The target was phosphopantetheine adenylyltransferase.

Target sequence: MTERIALFPGSFDPFTKGHLDTVERASRLFDRVIIAVMTNAAKKPLFDGPTKVALIETVIADLDNVSVVAQPKTLTANFAQAVGARYLIRGIRNANDFEYERDIAALNQTQDAQLETVLLLAKQEFSFISSSMVKEIAAFGGQVDQLVPPAVAVALQEKLKHGRD

Starting binder: SEMEELKEMLRESARRGVITEEEAERDIRKLEAGENGSEEEKEEARKVIMRIMNLFYGLSPDEAEEYAREVV

In silico complex, binder last:
């Protein structure tokens, strides 16, 4: 009844070591963490929705209190309420991220006054990792092992071997 | 179209009270101005798009900016 459930939303295309660090830390702060994956917005997704969900499930398999779901097209605050989450987890790397997330948190609270946004400071070693940077490096044949979890690195290698059509 | 979906998301935001109807209309005009606009007008449209994507999908600033540049 008083279970503390947190939602961690994003596109995760792909899921990175920065994302994993945030989720691991959140898993120690909350009773449950739900990763909510945007699956239907991008024109040219790196991975389709089912693939993103499956990759993330593999990456978090050892975290007993973490799960992943596809997020429907709806306000994030409404989805949080629908799954019983009273907390939104956001990772921030710098002051610009903070200002952005602070403003969005105020808007989300107009829909649910009990929804708390929790900001986790990115560890320095992950502060420069983004999904777009991973895609660029992979597109030029660079190694991404230090940027993404092993299962994601394998999936990227397979995608490059077969190309995209 | 992606642009028409974004406008509808703004209207939905207004219906739910996240923003006022006046704010939604101003943001819709910014989206429209960016479609064939100057770089300044495109940048203003991208800011609107980023806000929408965070509100509806929880995208980080980097994820939202990447999406916004694909649209405008």
């Amino acid at each position: 009844m008083t279970e503390r459930i947190a939602l961690f939303p994003g596109s995760f295309d792909p899921f990175t070591k920065g994302h994993l660090d945030t989720v691991e830390r959140a898993s120690r702060l909350f009773d449950r963490v739900i990763i909510a994956v945007m699956t239907n917005a991008a024109k040219k997704p790196l991975f389709d929705g089912p693939t993103k969900v499956a990759l993330i499930e593999t990456v978090i398999a050892d975290l007993d209190n973490v799960s992943v779901v596809a997020q429907p097209k709806t306000l994030t605050a409404n989805f949080a309420q629908a799954v019983g989450a009273r907390y939104l987890i956001r990772g921030i790397r710098n002051a610009n991220d903070f200002e952005y997330e602070r403003d969005i948190a105020a808007l989300n609270q107009t829909q649910d006054a009990q929804l708390e946004t929790v900001l986790l400071l990115a560890k320095q070693e992950f502060s420069f990792i983004s999904s777009s940077m991973v895609k660029e490096i992979a597109a030029f044949g660079g190694q991404v092992d230090q940027l993404v979890p092993p299962a994601v690195a394998v999936a990227l290698q397979e995608k490059l071997k077969h190309g995209r059509d | 179209s992606e642009m028409e979906e974004l406008k509808e998301m703004l209207r939905e935001s207004a219906r739910r009270g996240v923003i006022t109807e006046e704010e939604a209309e101003r943001d819709i005009r910014k989206l429209e101005a960016g479609e064939n606009g100057s770089e300044e007008e495109k940048e203003e449209a991208r800011k609107v798009i980023m806000r929408i994507m965070n509100l509806f999908y929880g995208l980080s600033p980097d994820e939202a900016e990447e999406y916004a540049r694909e649209v405008v």

All structures and effects on binding described here were computed predictions, not measurements.

## Variant 1: Y57F, L59D, P61V

The computed verdict on Y57F, L59D and P61V was a probable gain in affinity. Binder Phe57 exchanged tyrosine's backbone hydrogen bond to target Thr76 for one to Ser11. Where leucine had packed, Asp59 hydrogen-bonded to target Ser11 and formed a salt bridge with Lys43, plausibly suiting this polar patch. Val61 kept proline's contacts with target Asp97 and Tyr100. All three replacements entered the working design, their separate contributions unknown.

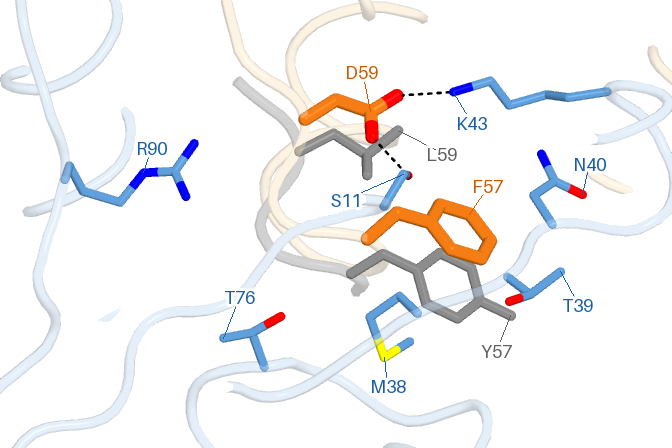
Y57F and L59D near target Ser11, Met38 and Lys43, with old side chains gray, new ones orange and target residues blue. Here and below, any dashes link polar atoms that lie close in one sampled model; the text goes by what most predictions agree on, which may be fewer bonds.

## Variant 2: L55K, G58I, D59A

Per the model, L55K, G58I and D59A probably impaired recognition severely. The binder could not be placed reliably, leaving its new contacts unknown. Possible causes included burying a charge against target Ile104 and Leu107, crowding the loop beside target Arg90, and losing the salt bridge to Lys43.

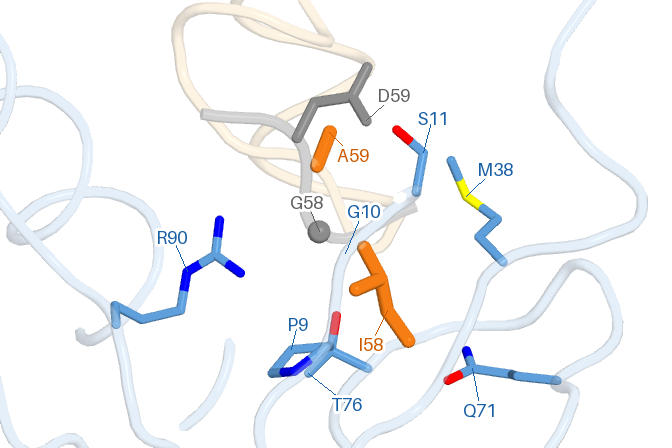
G58I and D59A beside target Ser11, Met38 and Arg90.

## Variant 3: F56R, F57L, D62E

F56R, F57L and D62E left a binder predicted to be far weaker, with no dependable bound structure. Its phenylalanines had rested on target Thr74, Leu75 and Met38 through Asn40, while its Asp62 had paired with target Arg93. Losing both rings may have mattered, but the longer acid could not be excluded.

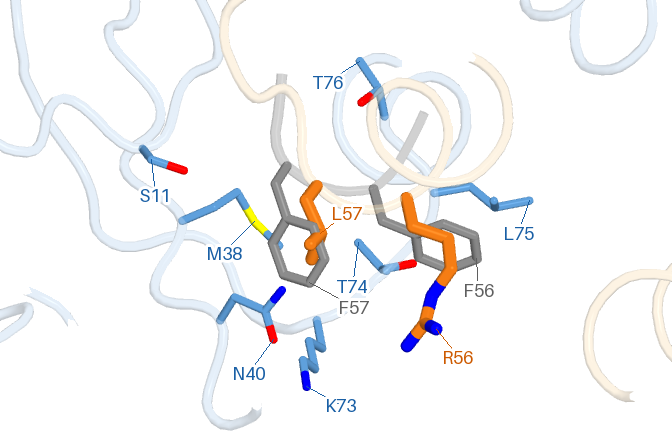
F57L and F56R near target Met38, Asn40 and Leu75.

## Variant 4: E2Q, F57V

With E2Q and F57V in place, predicted binding was much weaker than for the working design. Binder position 2 only grazed target Ala42 either way. Val57 still reached target Met38 and Asn40, but lost Thr39 and shifted its backbone hydrogen bond from Ser11 to Gly10. Binder Arg16 and Val18 also lost contacts, suggesting a change in how the binder sat.

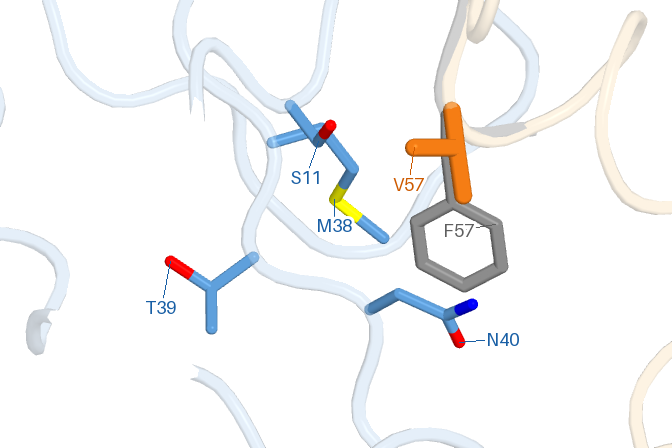
F57V beside target Ser11, Met38, Thr39 and Asn40.

## Variant 5: N54G

N54G was compared with the working design, and its predicted binding was judged better. Binder Asn54 had packed against target Tyr100 and Ile104 and hydrogen-bonded to Glu101; glycine made just a backbone hydrogen bond to Tyr100. Removing the side chain may have allowed a closer or less strained fit, worth more than the lost contacts. The replacement was kept.

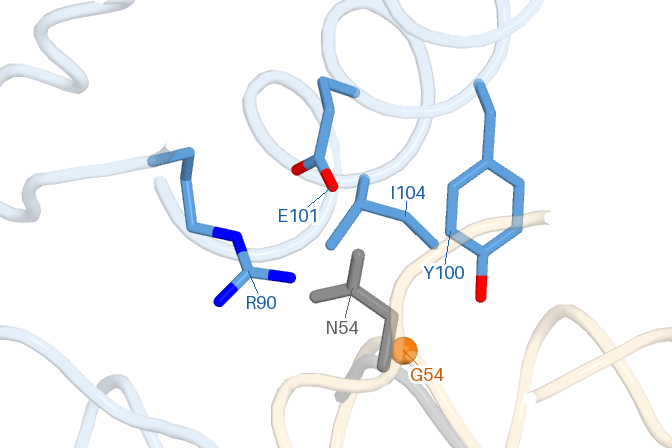
N54G near target Tyr100, Glu101 and Ile104.

## Variant 6: R51K, Y67F

The prediction for R51K and Y67F was a probable loss in affinity. Binder Lys51 touched target Leu107 as arginine had, and Phe67 retained tyrosine's packing against target Lys43 while adding Ala42. These contacts did not explain the decline.

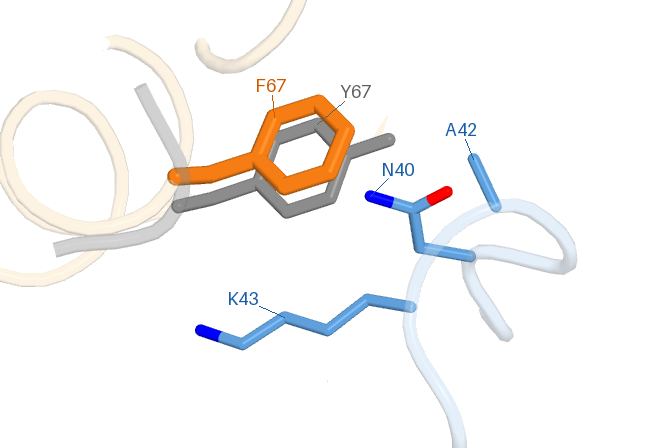
Y67F beside target Asn40, Ala42 and Lys43.

## Variant 7: S13L, R51M

According to the model, S13L and R51M probably enhanced recognition. Binder Leu13 settled against target Leu75, which serine had hardly reached, and Met51 took over arginine's contact with target Leu107. Both put nonpolar side chains against leucines, a plausible reason for their joint benefit. Binder Leu55 also gained contact with target Ile104, while binder Glu5 lost its salt bridge to Lys73. Both replacements were carried forward.

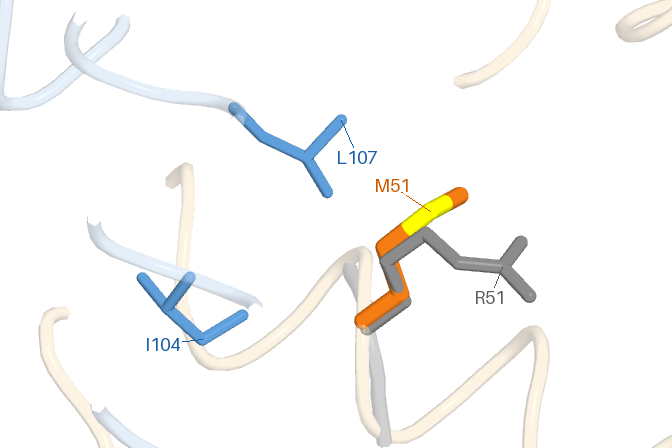
R51M near target Ile104 and Leu107.

## Variant 8: G54N

G54N made the binder much weaker in the prediction. The restored asparagine touched target Ile104, but glycine's backbone hydrogen bond to Tyr100 disappeared and the earlier bond to Glu101 did not return. This reversal supported the inference that a side chain here obstructed a close fit.

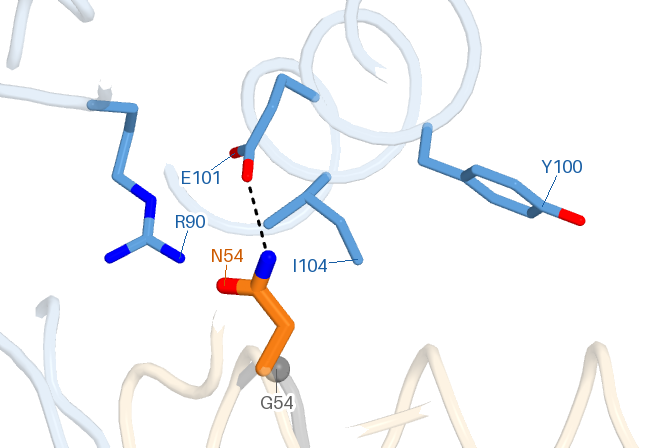
G54N beside target Tyr100, Glu101 and Ile104.

## Variant 9: L55E

With L55E, modelled binding was weaker than for the working design. Binder Glu55 preserved the backbone-to-backbone bond with target Thr76 and the contact with Leu107, but lost a further hydrogen bond to Thr76 and the packing against Ile104. A carboxylate, costly to strip of water, probably suited this hydrophobic patch less well than leucine.

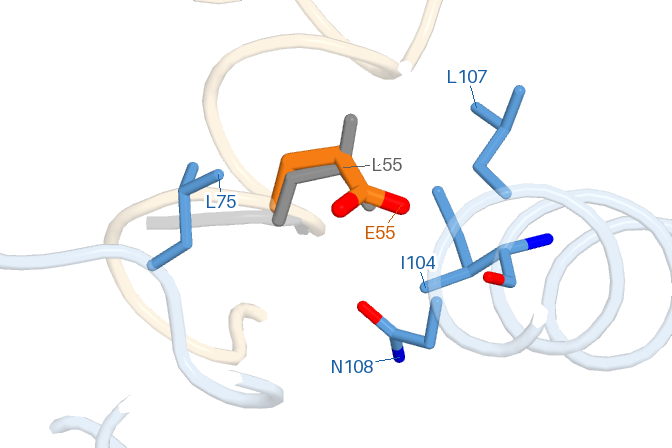
L55E among target Leu75, Ile104 and Leu107.

## Variant 10: L13Y, V18T, V61L

Set against the working design, the L13Y, V18T and V61L variant was predicted to bind far worse. Binder Tyr13 stayed on target Leu75, and Leu61 traded target Asp97 for Asn96 while keeping Tyr100. The more polar Thr18 lost valine's packing against target Leu107 and only brushed Gln111, whose hydrogen bond with binder Arg16 also vanished. Loosening there may have contributed, though no replacement was isolated.

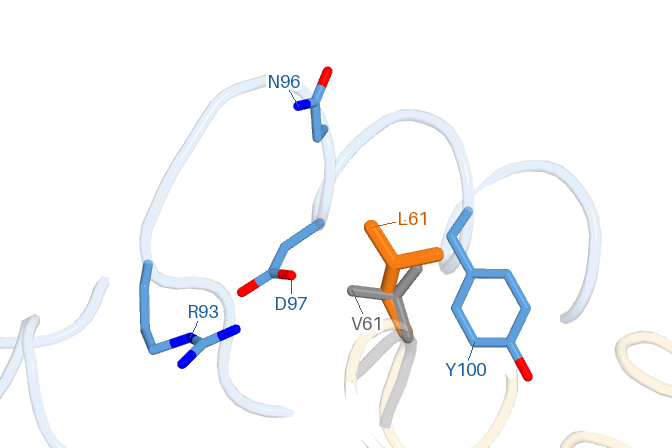
V61L near target Asn96, Asp97 and Tyr100.

## Variant 11: L13K, F56M

For L13K and F56M, the computed reading was a probable large loss in affinity. Unlike leucine, binder Lys13 found no stable partner, while Met56 kept phenylalanine's contact with target Leu75 and added Thr74. Binder Arg16 came away from target Leu75 and Gln111. The new charge, the missing ring, or both may have disturbed the packing around Leu75.

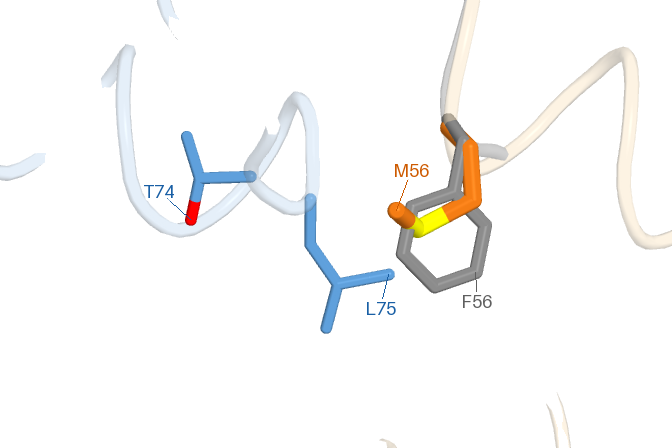
F56M beside target Thr74 and Leu75.

## Variant 12: F56H, F57E, D59T

Per the model, F56H, F57E and D59T probably impaired recognition. Binder His56 and Glu57 gained hydrogen bonds to target Asn40, but the old Phe57 packing against target Met38 and Thr39 was gone. Thr59 kept the backbone bond to target Arg90 without aspartate's links to Ser11 and Lys43. The new polar contacts apparently did not repay these losses.

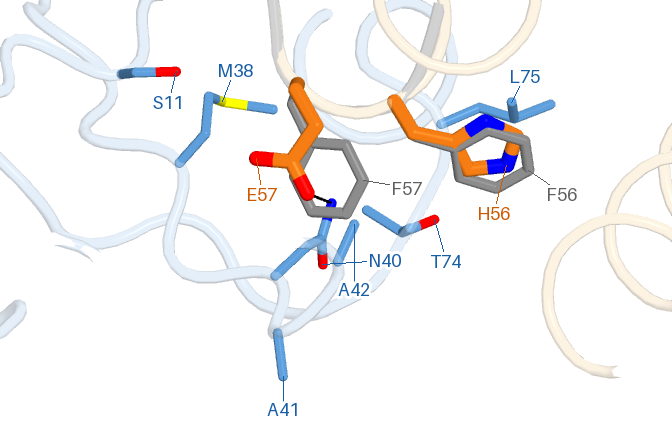
F57E and F56H near target Met38, Asn40 and Leu75.

## Variant 13: R16E

R16E left a binder predicted to be about equally good. Binder Glu16 still lay against target Leu75, and a hydrogen bond to Asn78 replaced the backbone bond to Gln111. Tolerance of the charge reversal suggested that side-chain packing mattered more than charge here. The working design retained arginine.

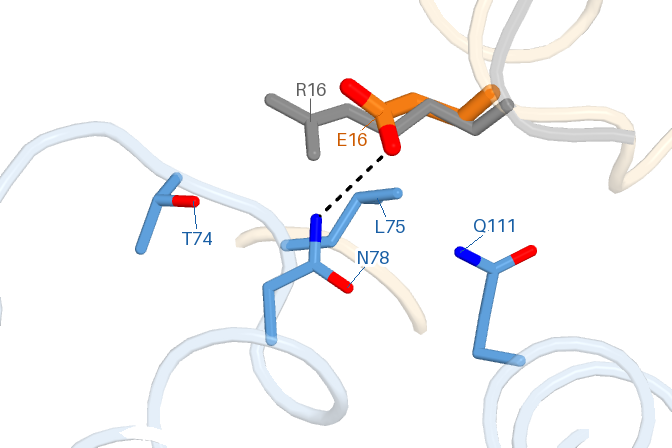
R16E among target Leu75, Asn78 and Gln111.

## Variant 14: E2F, R16G, F56W

With E2F, R16G and F56W in place, computed binding fell below that of the working design. Binder Phe2 made firmer contact with target Ala42, and Trp56 spread from target Leu75 onto Lys73 and Thr74. Gly16, however, lost arginine's packing against target Leu75 and its bond to Gln111. That loss, or glycine's tendency to destabilize helices, may have outweighed the added aromatic contact.

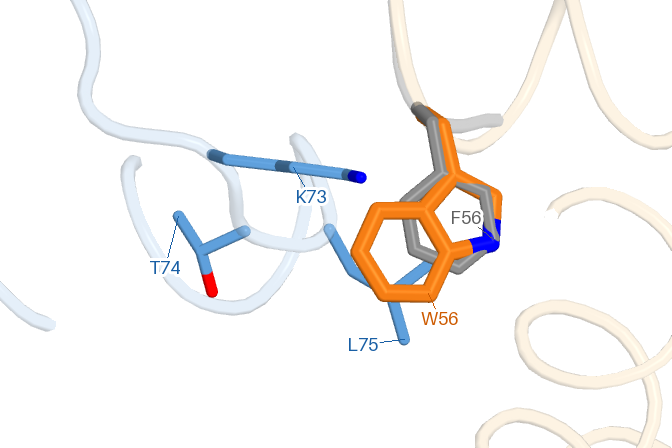
F56W beside target Lys73, Thr74 and Leu75.

## Variant 15: G54V, F57Y, G58Q

The G54V, F57Y and G58Q variant was judged far worse than the working design in predicted binding. Binder Val54 packed against target Tyr100 and Ile104 but lacked glycine's hydrogen bond. Tyr57 left target Met38 and Thr39 for Lys73, while Gln58 reached target Pro9, Gly10, Met38 and Thr76. Binder Asp59 lost its bond to target Ser11. Filling both glycine sites may have displaced better interactions.

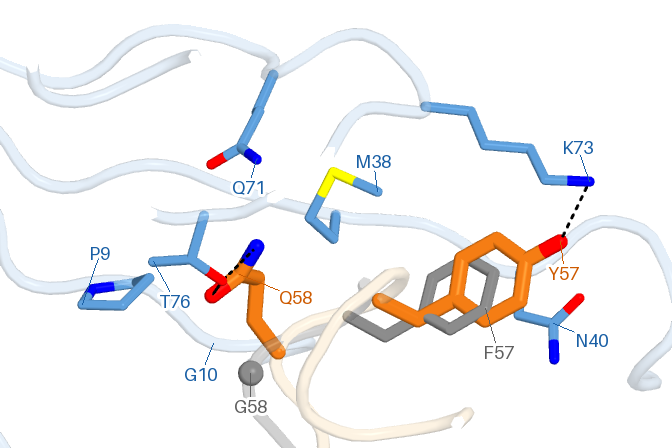
G58Q and F57Y near target Met38, Lys73 and Thr76.

## Variant 16: L55W, F57A, Y67E

The model's call on L55W, F57A and Y67E was a probable steep drop in affinity. Binder Trp55 held on to target Thr76 and Leu107 but lost Ile104, and Ala57 gave up the ring's packing against target Met38 through Asn40. Glu67 stayed against target Lys43 and added a hydrogen bond to Asn40, seemingly too little to compensate.

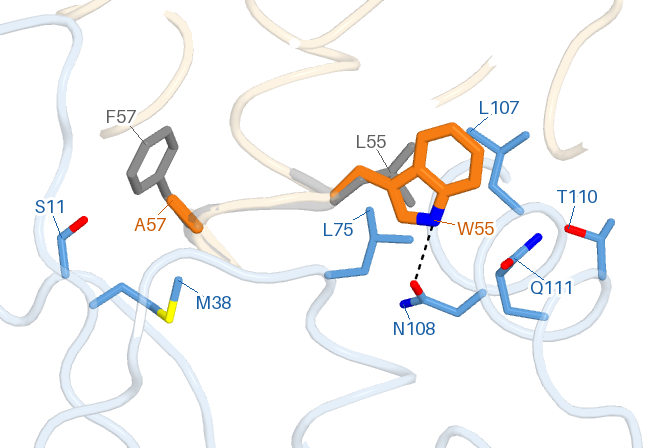
L55W and F57A near target Met38, Leu75 and Leu107.

## Variant 17: V61I

In the model, V61I probably left recognition intact. Binder Ile61 kept valine's contacts with target Asp97 and Tyr100 and also reached Asn96. The extra carbon apparently fitted without offering an advantage, and valine stayed.

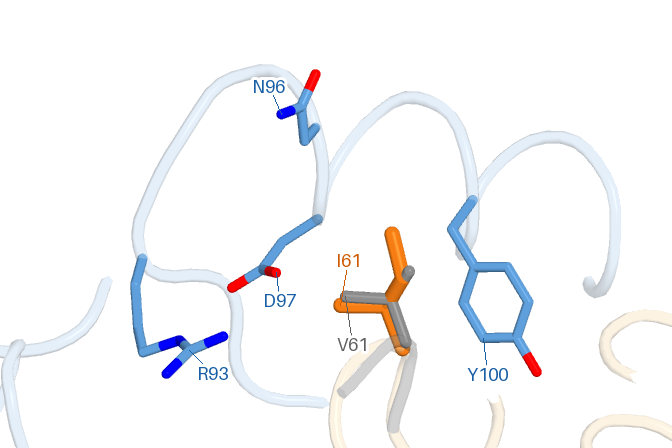
V61I beside target Asn96, Asp97 and Tyr100.

## What the predictions favored

The best design was variant 7, which carried S13L, R51M, N54G, Y57F, L59D and P61V. It had a confidently modelled interface and was predicted to bind far better than the starting binder.

Final sequence: SEMEELKEMLRELARRGVITEEEAERDIRKLEAGENGSEEEKEEARKVIMMIMGLFFGDSVDEAEEYAREVV

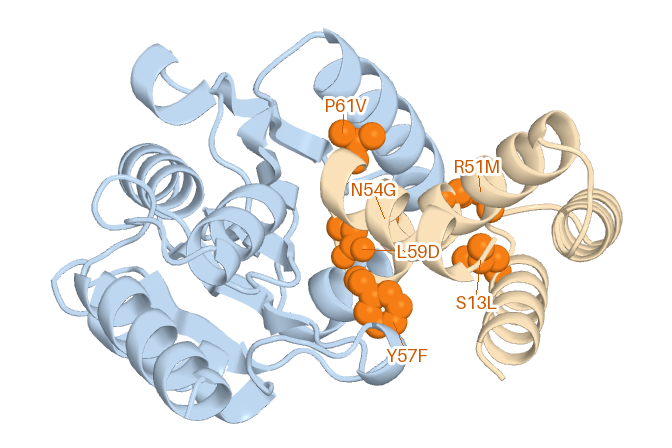
The whole final complex, with the target pale blue, the binder pale orange and side chains that differ from the start as orange spheres.

The predictions favored nonpolar cover for target Leu75, Ile104 and Leu107, supplied by binder Leu13, Val18, Met51, Leu55 and Phe56. Of these, only Leu55 was tested alone. They also favored binder Phe57 against target Met38 through Asn40, and binder Asp59 linking target Ser11 and Lys43, though that evidence came from combined replacements. The clearest preference was for glycine at binder position 54, beside target Tyr100. Binder Gly58, bonded to target Arg90, also appeared worth preserving.

Binder position 16 accepted arginine or glutamate, and position 61 valine or isoleucine. The choices to avoid, on these predictions, were side chains at the two glycines, small or charged residues at binder position 57, and polar replacements in the nonpolar cover, even when a variant offered new contacts in exchange.